Side-chain swaps in a nanobody against YcfL

The target is YcfL, an outer membrane lipoprotein from Vibrionaceae (possibly a single domain): MKYLSILLFAFALTACSTTTSGISIESSNQNVVIGNSSLANRLSIERATVGHNNGLMKAGVPVTSKINSDLELQYRFYWYDGQGLEISGSDSPWRQFILHGKDTMTLQAMARSLEAKQYRIYIREANY

The starting nanobody, numbered sequentially, is: EVQLVESGGGLVQAGGSLRLSCVASGITFGNGQMAWYRQPPGNERDWVATIRGDRTSYADSVKGRFTVSRDNAKNTLYLQMNSLEPEDTATYYCWDQKYDIWGQGTLVTVSS

Modelled complex:
């Protein structure tokens, strides 16, 4: 007797806050999450780097445009302690920037707390 | 060592104008990317305007009323604000993308 699976009700805990669809990369494992494939086709996101200045973590993520026209983009850093708990970013606005066609820019930020040991960056198209 | 200092804020009547300045020390602006943000009382800091090289862009709420510019000889970023509305009341911040640094802010109050 081998009959079968009950379709589990999908637990749609929409933990999806209304965060805009974009691309993210994590510093600790270089994991890339693509929530916007159109944007992902127009960008190359390099390895997330970690530095320090006066004990504070410094983030750096090089981004290159694959297209000839300008892109208006936003990015935001999220910081995590050594146990993977998010350190508050309520004062950290989305940074808006212009990426010229075929150009490379390094997106940088400094952690505001000595507790920061990891980061994630989100990159999305600008919404006016 | 690197600092941004905003000035030019104050009290102004609705419909009036102000020009904000942001002076840099420890760096030269060149064609780098800079922006203005504002933080209304009790709210989050919001993007206002960006300049990179000669390219500018603006938030919809300020388009046509505000103009961002810079004078590299004076190492100064400007925000010309015209047709001010009470909703423009905020602390205005200058931001430099390369160093990810902010000024201390300058308060603009628009009275009706």
């Amino acid at each position: 007797m081998k009959y079968l699976s009950i379709l589990l009700f999908a637990f749609a805990l929409t933990a999806c806050s209304t965060t805009t669809s974009g691309i993210s990369i994590e510093s600790s494992n270089q994991n890339v999450v693509i929530g916007n494939s159109s944007l992902a086709n127009r960008l190359s996101i390099e390895r997330a780097t970690v530095g320090h200045n006066n004990g504070l973590m410094k983030a750096g993520v090089p981004v290159t445009s694959k297209i000839n026209s300008d892109l208006e983009l936003q990015y935001r850093f999220y910081w995590y302690d050594g146990q993977g708990l998010e350190i508050s970013g309520s004062d950290s606005p989305w940074r808006q920037f212009i990426l010229h066609g075929k150009d490379t820019m390094t997106l940088q930020a400094m952690a505001r707390s000595l507790e920061a040991k990891q980061y994630r960056i989100y990159i999305r198209e600008a919404n006016y | 060592e690197v600092q941004l200092v905003e000035s030019g804020g104050g009290l102004v009547q609705a419909g009036g104008s102000l020009r904000l300045s942001c002076v840099a020390s420890g760096i030269t602006f060149g064609n780098g990317q800079m922006a203005w943000y504002r933080q209304p009382p009790g709210n989050e800091r919001d993007w206002v305007a960006t300049i990179r090289g000669d390219r500018t862009s603006y938030a919809d709420s300020v388009k046509g009323r505000f103009t961002v510019s810079r004078d590299n000889a004076k190492n100064t970023l400007y925000l010309q604000m015209n047709s001010l509305e009470p909703e423009d009341t905020a602390t205005y911040y200058c931001w430099d993308q390369k160093y990810d640094i902010w000024g201390q802010g300058t308060l603009v109050t628009v009275s009706s």

All structures and binding changes here are computed predictions, not experimental observations.

1. This variant combines Y58H and D100T. Binder Tyr58 grazes target Tyr128, while binder Asp100 salt-bridges target Arg95 and rests against Gln108 and Ala109. The thing to know about this pair is that it greatly weakens the predicted interaction. No reliable pose emerges. Neutral threonine cannot form the salt bridge, a plausible cause, though Y58H may contribute.

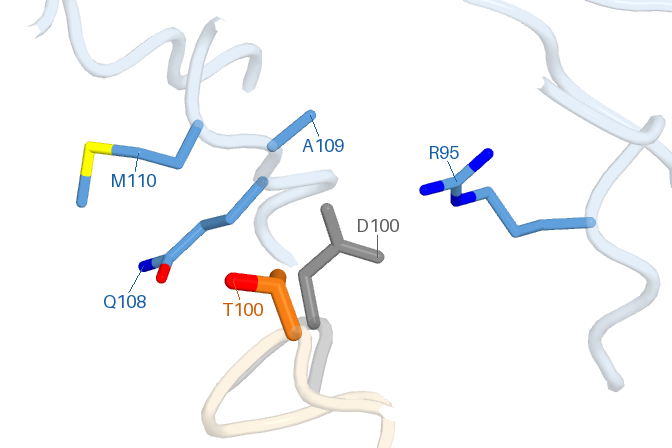
D100T overlaid on the earlier pose near target Arg95, Gln108 and Ala109, with the old side chain gray, the new one orange and target residues blue. Here and below, any dashes link polar atoms that lie close in one sampled model; the text counts only contacts that most of the models share.

2. S57P changes a CDR2 serine that only brushes target Glu72, Gln96 and Ile98. The swap renders the binder more potent in the prediction, so it enters the working design. Proline lies against target Ile98 and Tyr128, perhaps helping through nonpolar contact and a stiffer backbone. Binder Thr50 loses its Ile98 contact, while binder Lys98 gains a backbone hydrogen bond to target Gln108.

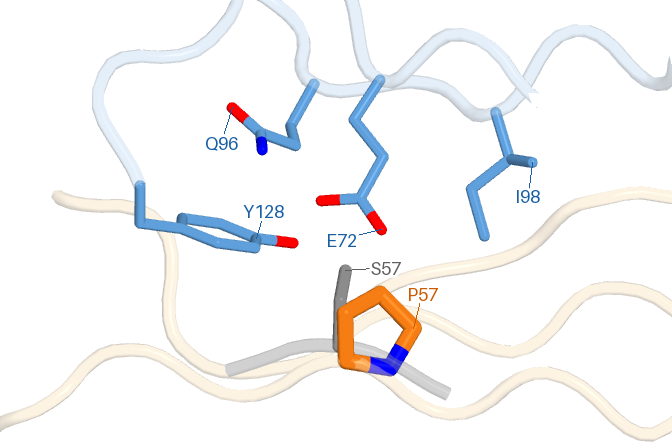
S57P with target Glu72, Gln96, Ile98 and Tyr128.

3. Next come Q33R and R55F. Binder Gln33 touches target Phe97 and Ile98 and hydrogen-bonds to the Ile98 backbone. Binder Arg55 contacts Ile98 and salt-bridges target Asp70 and Glu72. After these swaps, the predicted affinity is much lower, and there is no dependable pose. Phenylalanine cannot pair with those acids, and arginine may be too long at 33.

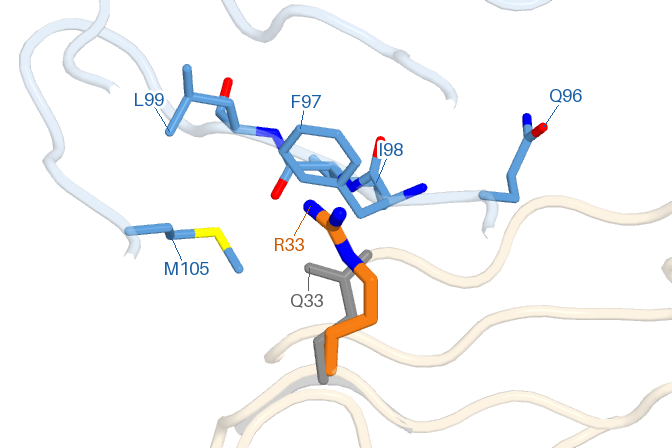
Q33R overlaid on the earlier pose, with target Phe97 and Ile98.

4. This variant pairs N31D with W95F. Binder Asn31 has no lasting target contact, and binder Trp95 sits against target Tyr75 and Arg95. The pair strengthens the predicted interaction, and both swaps join the working design. Asp31 stays uninvolved, while Phe95 keeps only the Arg95 contact. Binder Gln33 and Thr50 gain hydrogen bonds to target Gln96, and binder Tyr37 reaches Arg95. A smaller ring may let its neighbors settle closer, but neither swap is tested alone.

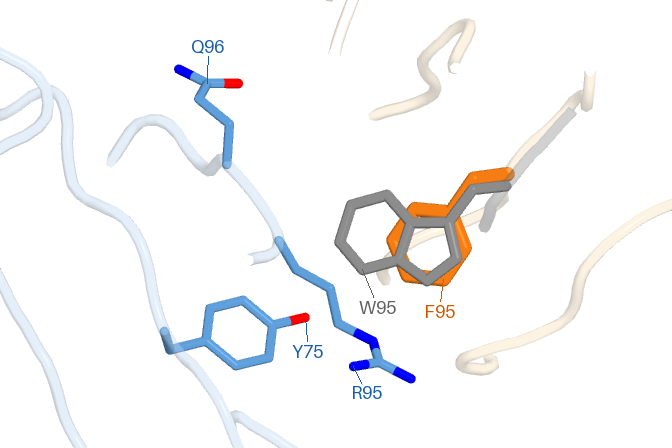
W95F with target Tyr75, Arg95 and Gln96.

5. Y99Q and D100E alter CDR3, where Tyr99 skims target Gln108 and Asp100 bridges to target Arg95. They render the binder far less potent in the model. Gln99 makes no persistent contact, but Glu100 keeps the salt bridge and the contacts with target Gln108 and Ala109. The contacts do not explain so large a drop.

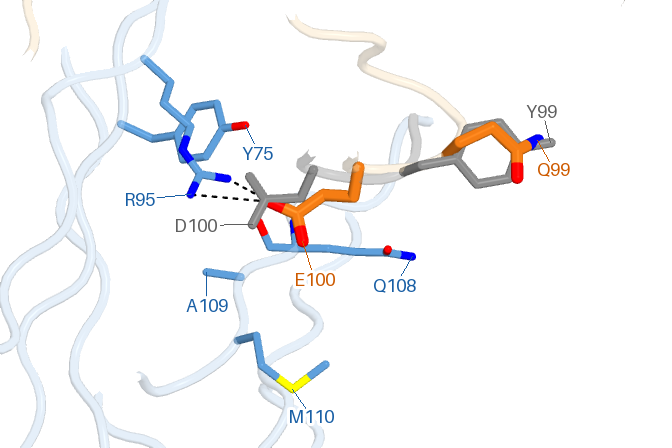
D100E and Y99Q with target Arg95, Gln108 and Ala109.

6. Here the swaps are Q33N and R52S. Binder Gln33 touches target Phe97 and bonds to the backbone of Gln96 and Ile98. Binder Arg52 contacts target Ile98, His100 and Met105, hydrogen-bonds to the first two, and salt-bridges Asp103. After both swaps, the predicted affinity is higher, and the working design takes them on. Asn33 retains the Phe97 contact and the Ile98 backbone bond. Ser52 touches Ile98 and bonds to His100, and binder Gln97 now lies against target Tyr75 and Phe97. The shorter side chains may fit better together, even without the salt bridge.

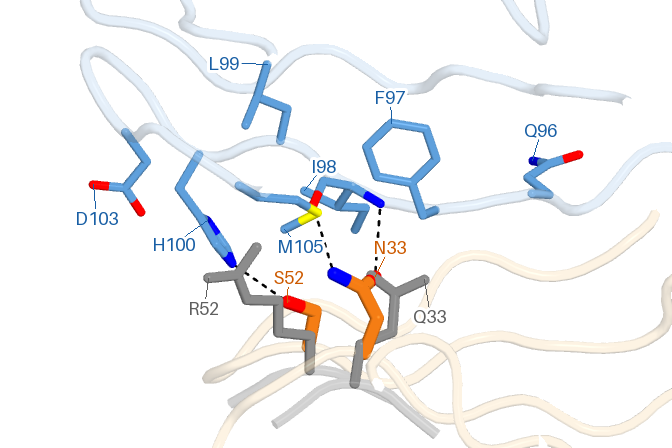
R52S and Q33N with target Phe97, Ile98, His100 and Asp103.

7. G53P replaces a binder glycine in marginal contact with target His100. The thing to know about G53P is that it sharply weakens the predicted interaction. The model finds no convincing pose. Proline probably restricts a CDR2 turn that relies on glycine's backbone freedom.

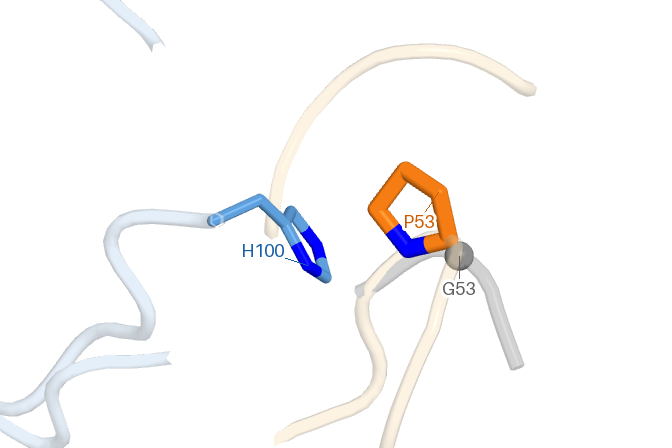
G53P overlaid on the earlier pose, with target His100.

8. P57S restores serine where binder Pro57 leans on target Ile98. This renders the binder neither more nor less potent in the prediction, and the working design keeps proline. Ser57 hydrogen-bonds to target Glu72, while binder Asn33 and Thr50 pick up Ile98. These gains may offset the lost proline contact, so proline's earlier advantage seems to depend on its neighbors.

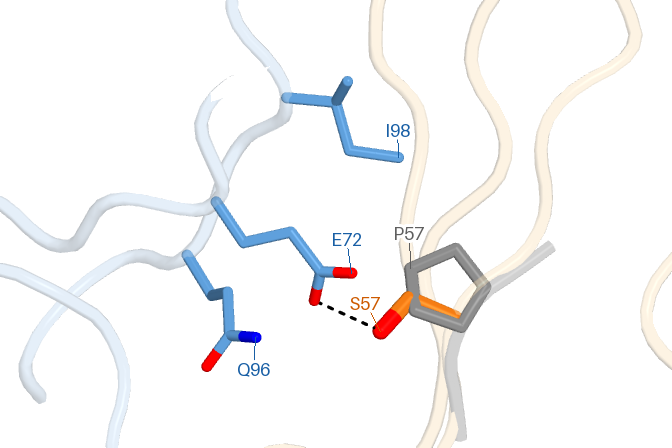
P57S with target Glu72, Gln96 and Ile98.

9. N33M and Q97E change two binder residues touching target Phe97. Asn33 also bonds to the target's Ile98 backbone, and Gln97 also meets target Tyr75. After these swaps, the computed affinity is far lower, with no trustworthy pose. Methionine lacks the hydrogen-bonding amide, and glutamate puts a charge against aromatic rings. Either could be responsible.

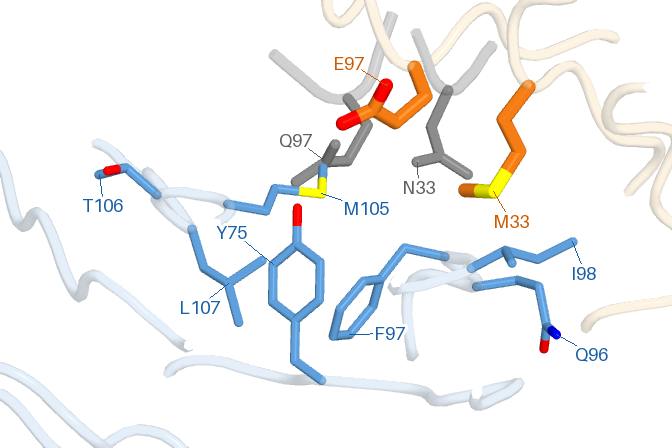
N33M and Q97E with target Tyr75, Phe97 and Ile98.

10. N33Q and P57S revert two binder positions: Asn33, which contacts target Phe97 and the Ile98 backbone, and Pro57, which rests on Ile98. Together they greatly weaken the predicted interaction. Gln33 keeps the backbone bond and extends to target Met105, and Ser57 bonds to target Glu72, but binder Ser52 and Arg55 stop packing against Ile98. Since P57S alone is neutral, the longer glutamine is the likelier cause, at least alongside serines at 52 and 57.

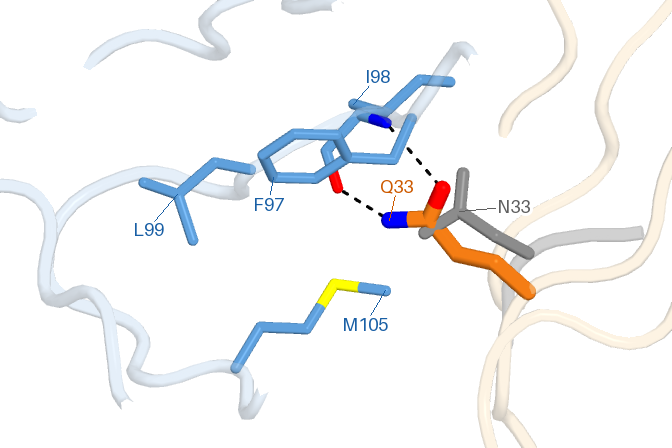
N33Q with target Phe97, Ile98 and Met105.

11. F95E and D100Y replace two binder partners of target Arg95: the ring of Phe95 and the carboxylate of Asp100. They render the binder much less potent in the model, and no credible pose remains. Exchanging the places of ring and acid apparently fails to reproduce the fit around that arginine.

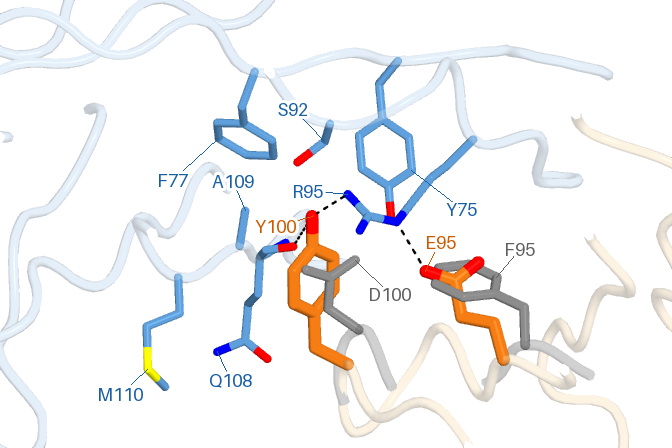
D100Y and F95E with target Tyr75, Arg95 and Gln108.

12. S52T adds a methyl group to binder Ser52, which touches target Ile98 and hydrogen-bonds to His100. After S52T, the predicted affinity is much lower. Threonine keeps both interactions, so the contacts offer no explanation. Branching next to the backbone might strain the loop.

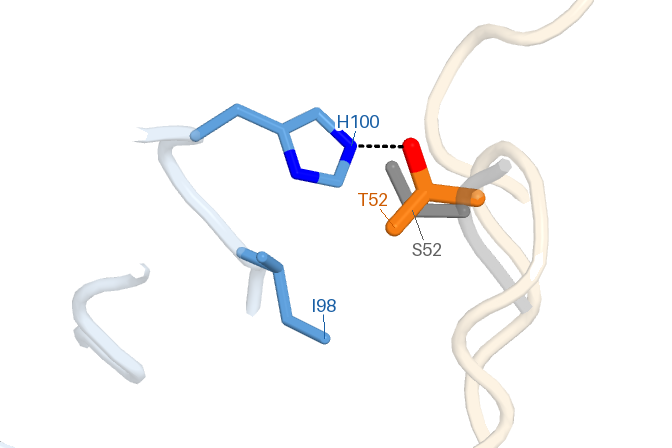
S52T with target Ile98 and His100.

13. S52H puts a ring at the same binder position, beside target Ile98 and His100. The thing to know about S52H is that it weakens the predicted interaction. Histidine keeps the serine's contacts and also packs against His100, but binder Gln97 loses target Phe97. The added bulk may disturb the fit farther along the interface.

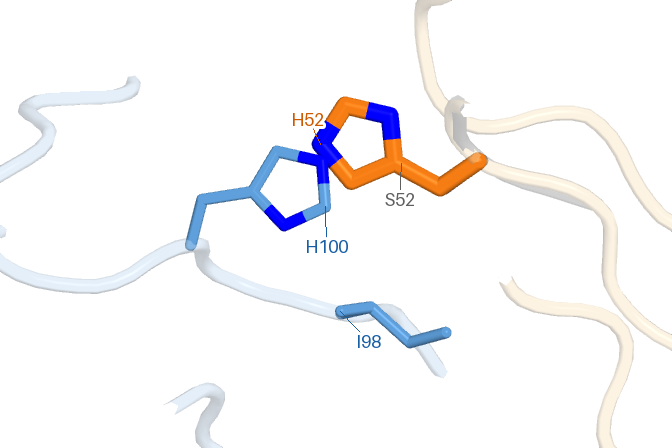
S52H with target Ile98 and His100.

14. P57N replaces the binder proline resting on target Ile98. It renders the binder less potent in the prediction. Asn57 trades that contact for a hydrogen bond to target Glu72, and binder Gln97 loses target Phe97. Serine makes the same trade without penalty, so asparagine's size or backbone preferences may be the difference.

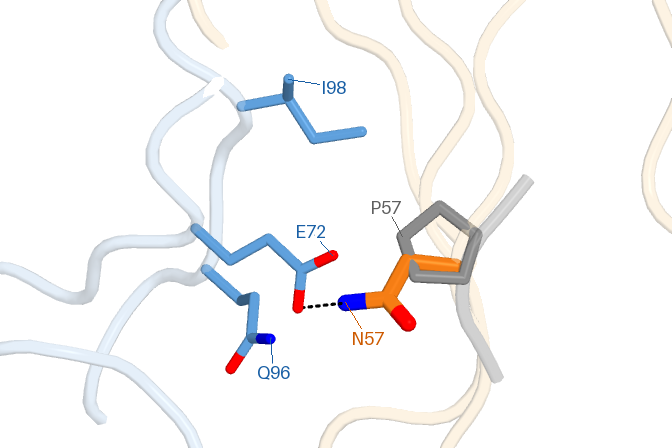
P57N with target Glu72, Gln96 and Ile98.

15. This variant combines T50N and F95Q. Binder Thr50 lightly touches target Gln96, and binder Phe95 lies against target Arg95. After the pair, the modelled affinity is far lower, and the pose is unreliable. Losing the aromatic face against arginine is a reasonable suspect, though T50N cannot be excluded.

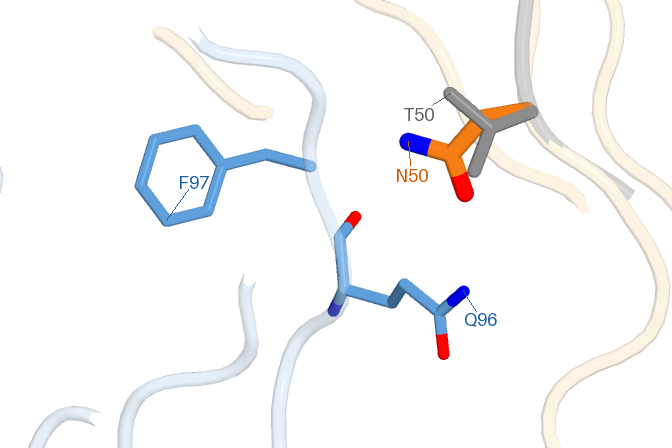
T50N overlaid on the earlier pose, with target Gln96 and Phe97.

16. R55M and D100Y replace binder Arg55, paired with target Asp70 and Glu72, and binder Asp100, paired with target Arg95. The combination severely weakens the predicted interaction. The model cannot place the binder with confidence, probably because neither neutral replacement can form salt bridges.

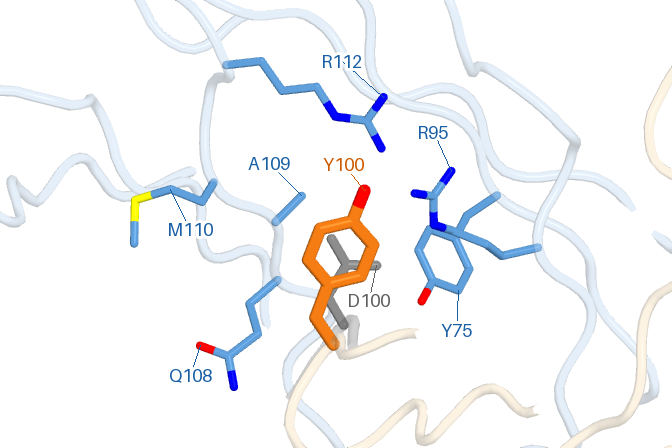
D100Y overlaid on the earlier pose, with target Arg95, Gln108 and Ala109.

17. S52Q and K98Q change binder Ser52, which contacts target Ile98 and His100, and binder Lys98, which makes a backbone hydrogen bond to target Gln108. They render the binder far less potent in the model. The pose shifts: Gln52 takes over the contacts with target Phe97 and the Ile98 backbone from binder Asn33, and Gln98 pairs backbone to backbone with target Met110. The longer side chain at 52 may displace Asn33, although K98Q could contribute.

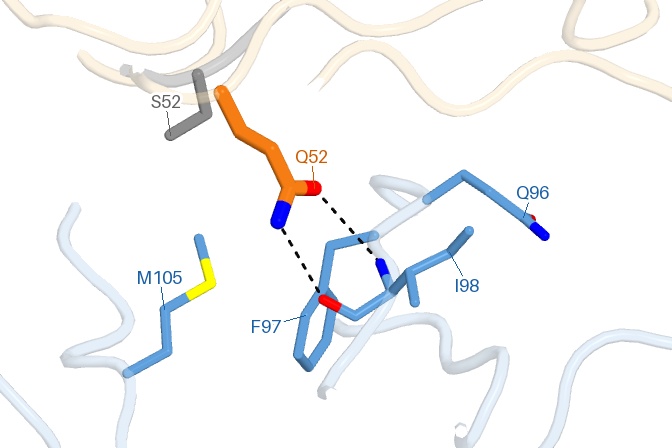
S52Q with target Phe97 and Ile98, the old binder overlaid on the new pose.

The best design is variant 6, carrying N31D, Q33N, R52S, S57P and W95F. Its modelled interface is confident, and it is predicted to bind far better than the starting nanobody.

Its sequence is: EVQLVESGGGLVQAGGSLRLSCVASGITFGDGNMAWYRQPPGNERDWVATISGDRTPYADSVKGRFTVSRDNAKNTLYLQMNSLEPEDTATYYCFDQKYDIWGQGTLVTVSS

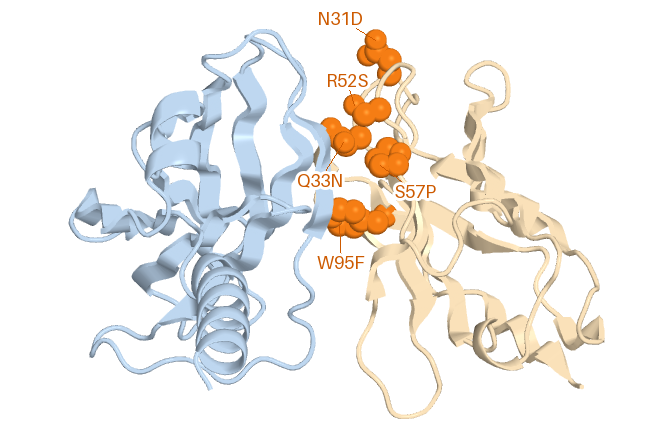
The final complex, with the target pale blue, the binder pale orange and the side chains that differ from the start as orange spheres.

The predictions favor a binder that follows the target strand from Arg95 to Ile98, with complementary charges on either side. Keep binder Arg55 against target Asp70 and Glu72, and binder Asp100 and the aromatic Phe95 against target Arg95, bearing in mind that these positions are only tested in paired swaps. The binder framework also contributes, with Tyr37 and Trp47 at target Gln96, and Arg45 and Trp102 at target Pro93.

Around target Phe97, Ile98 and His100, the predictions favor compact side chains: the short amide of Asn33, the small hydroxyl of Ser52, and proline or serine at 57, with neutral Gln97 against target Tyr75 and Phe97. They argue against proline in place of Gly53, against enlarging 33 or 52 once both are small, and against giving up the salt bridges at 55 and 100.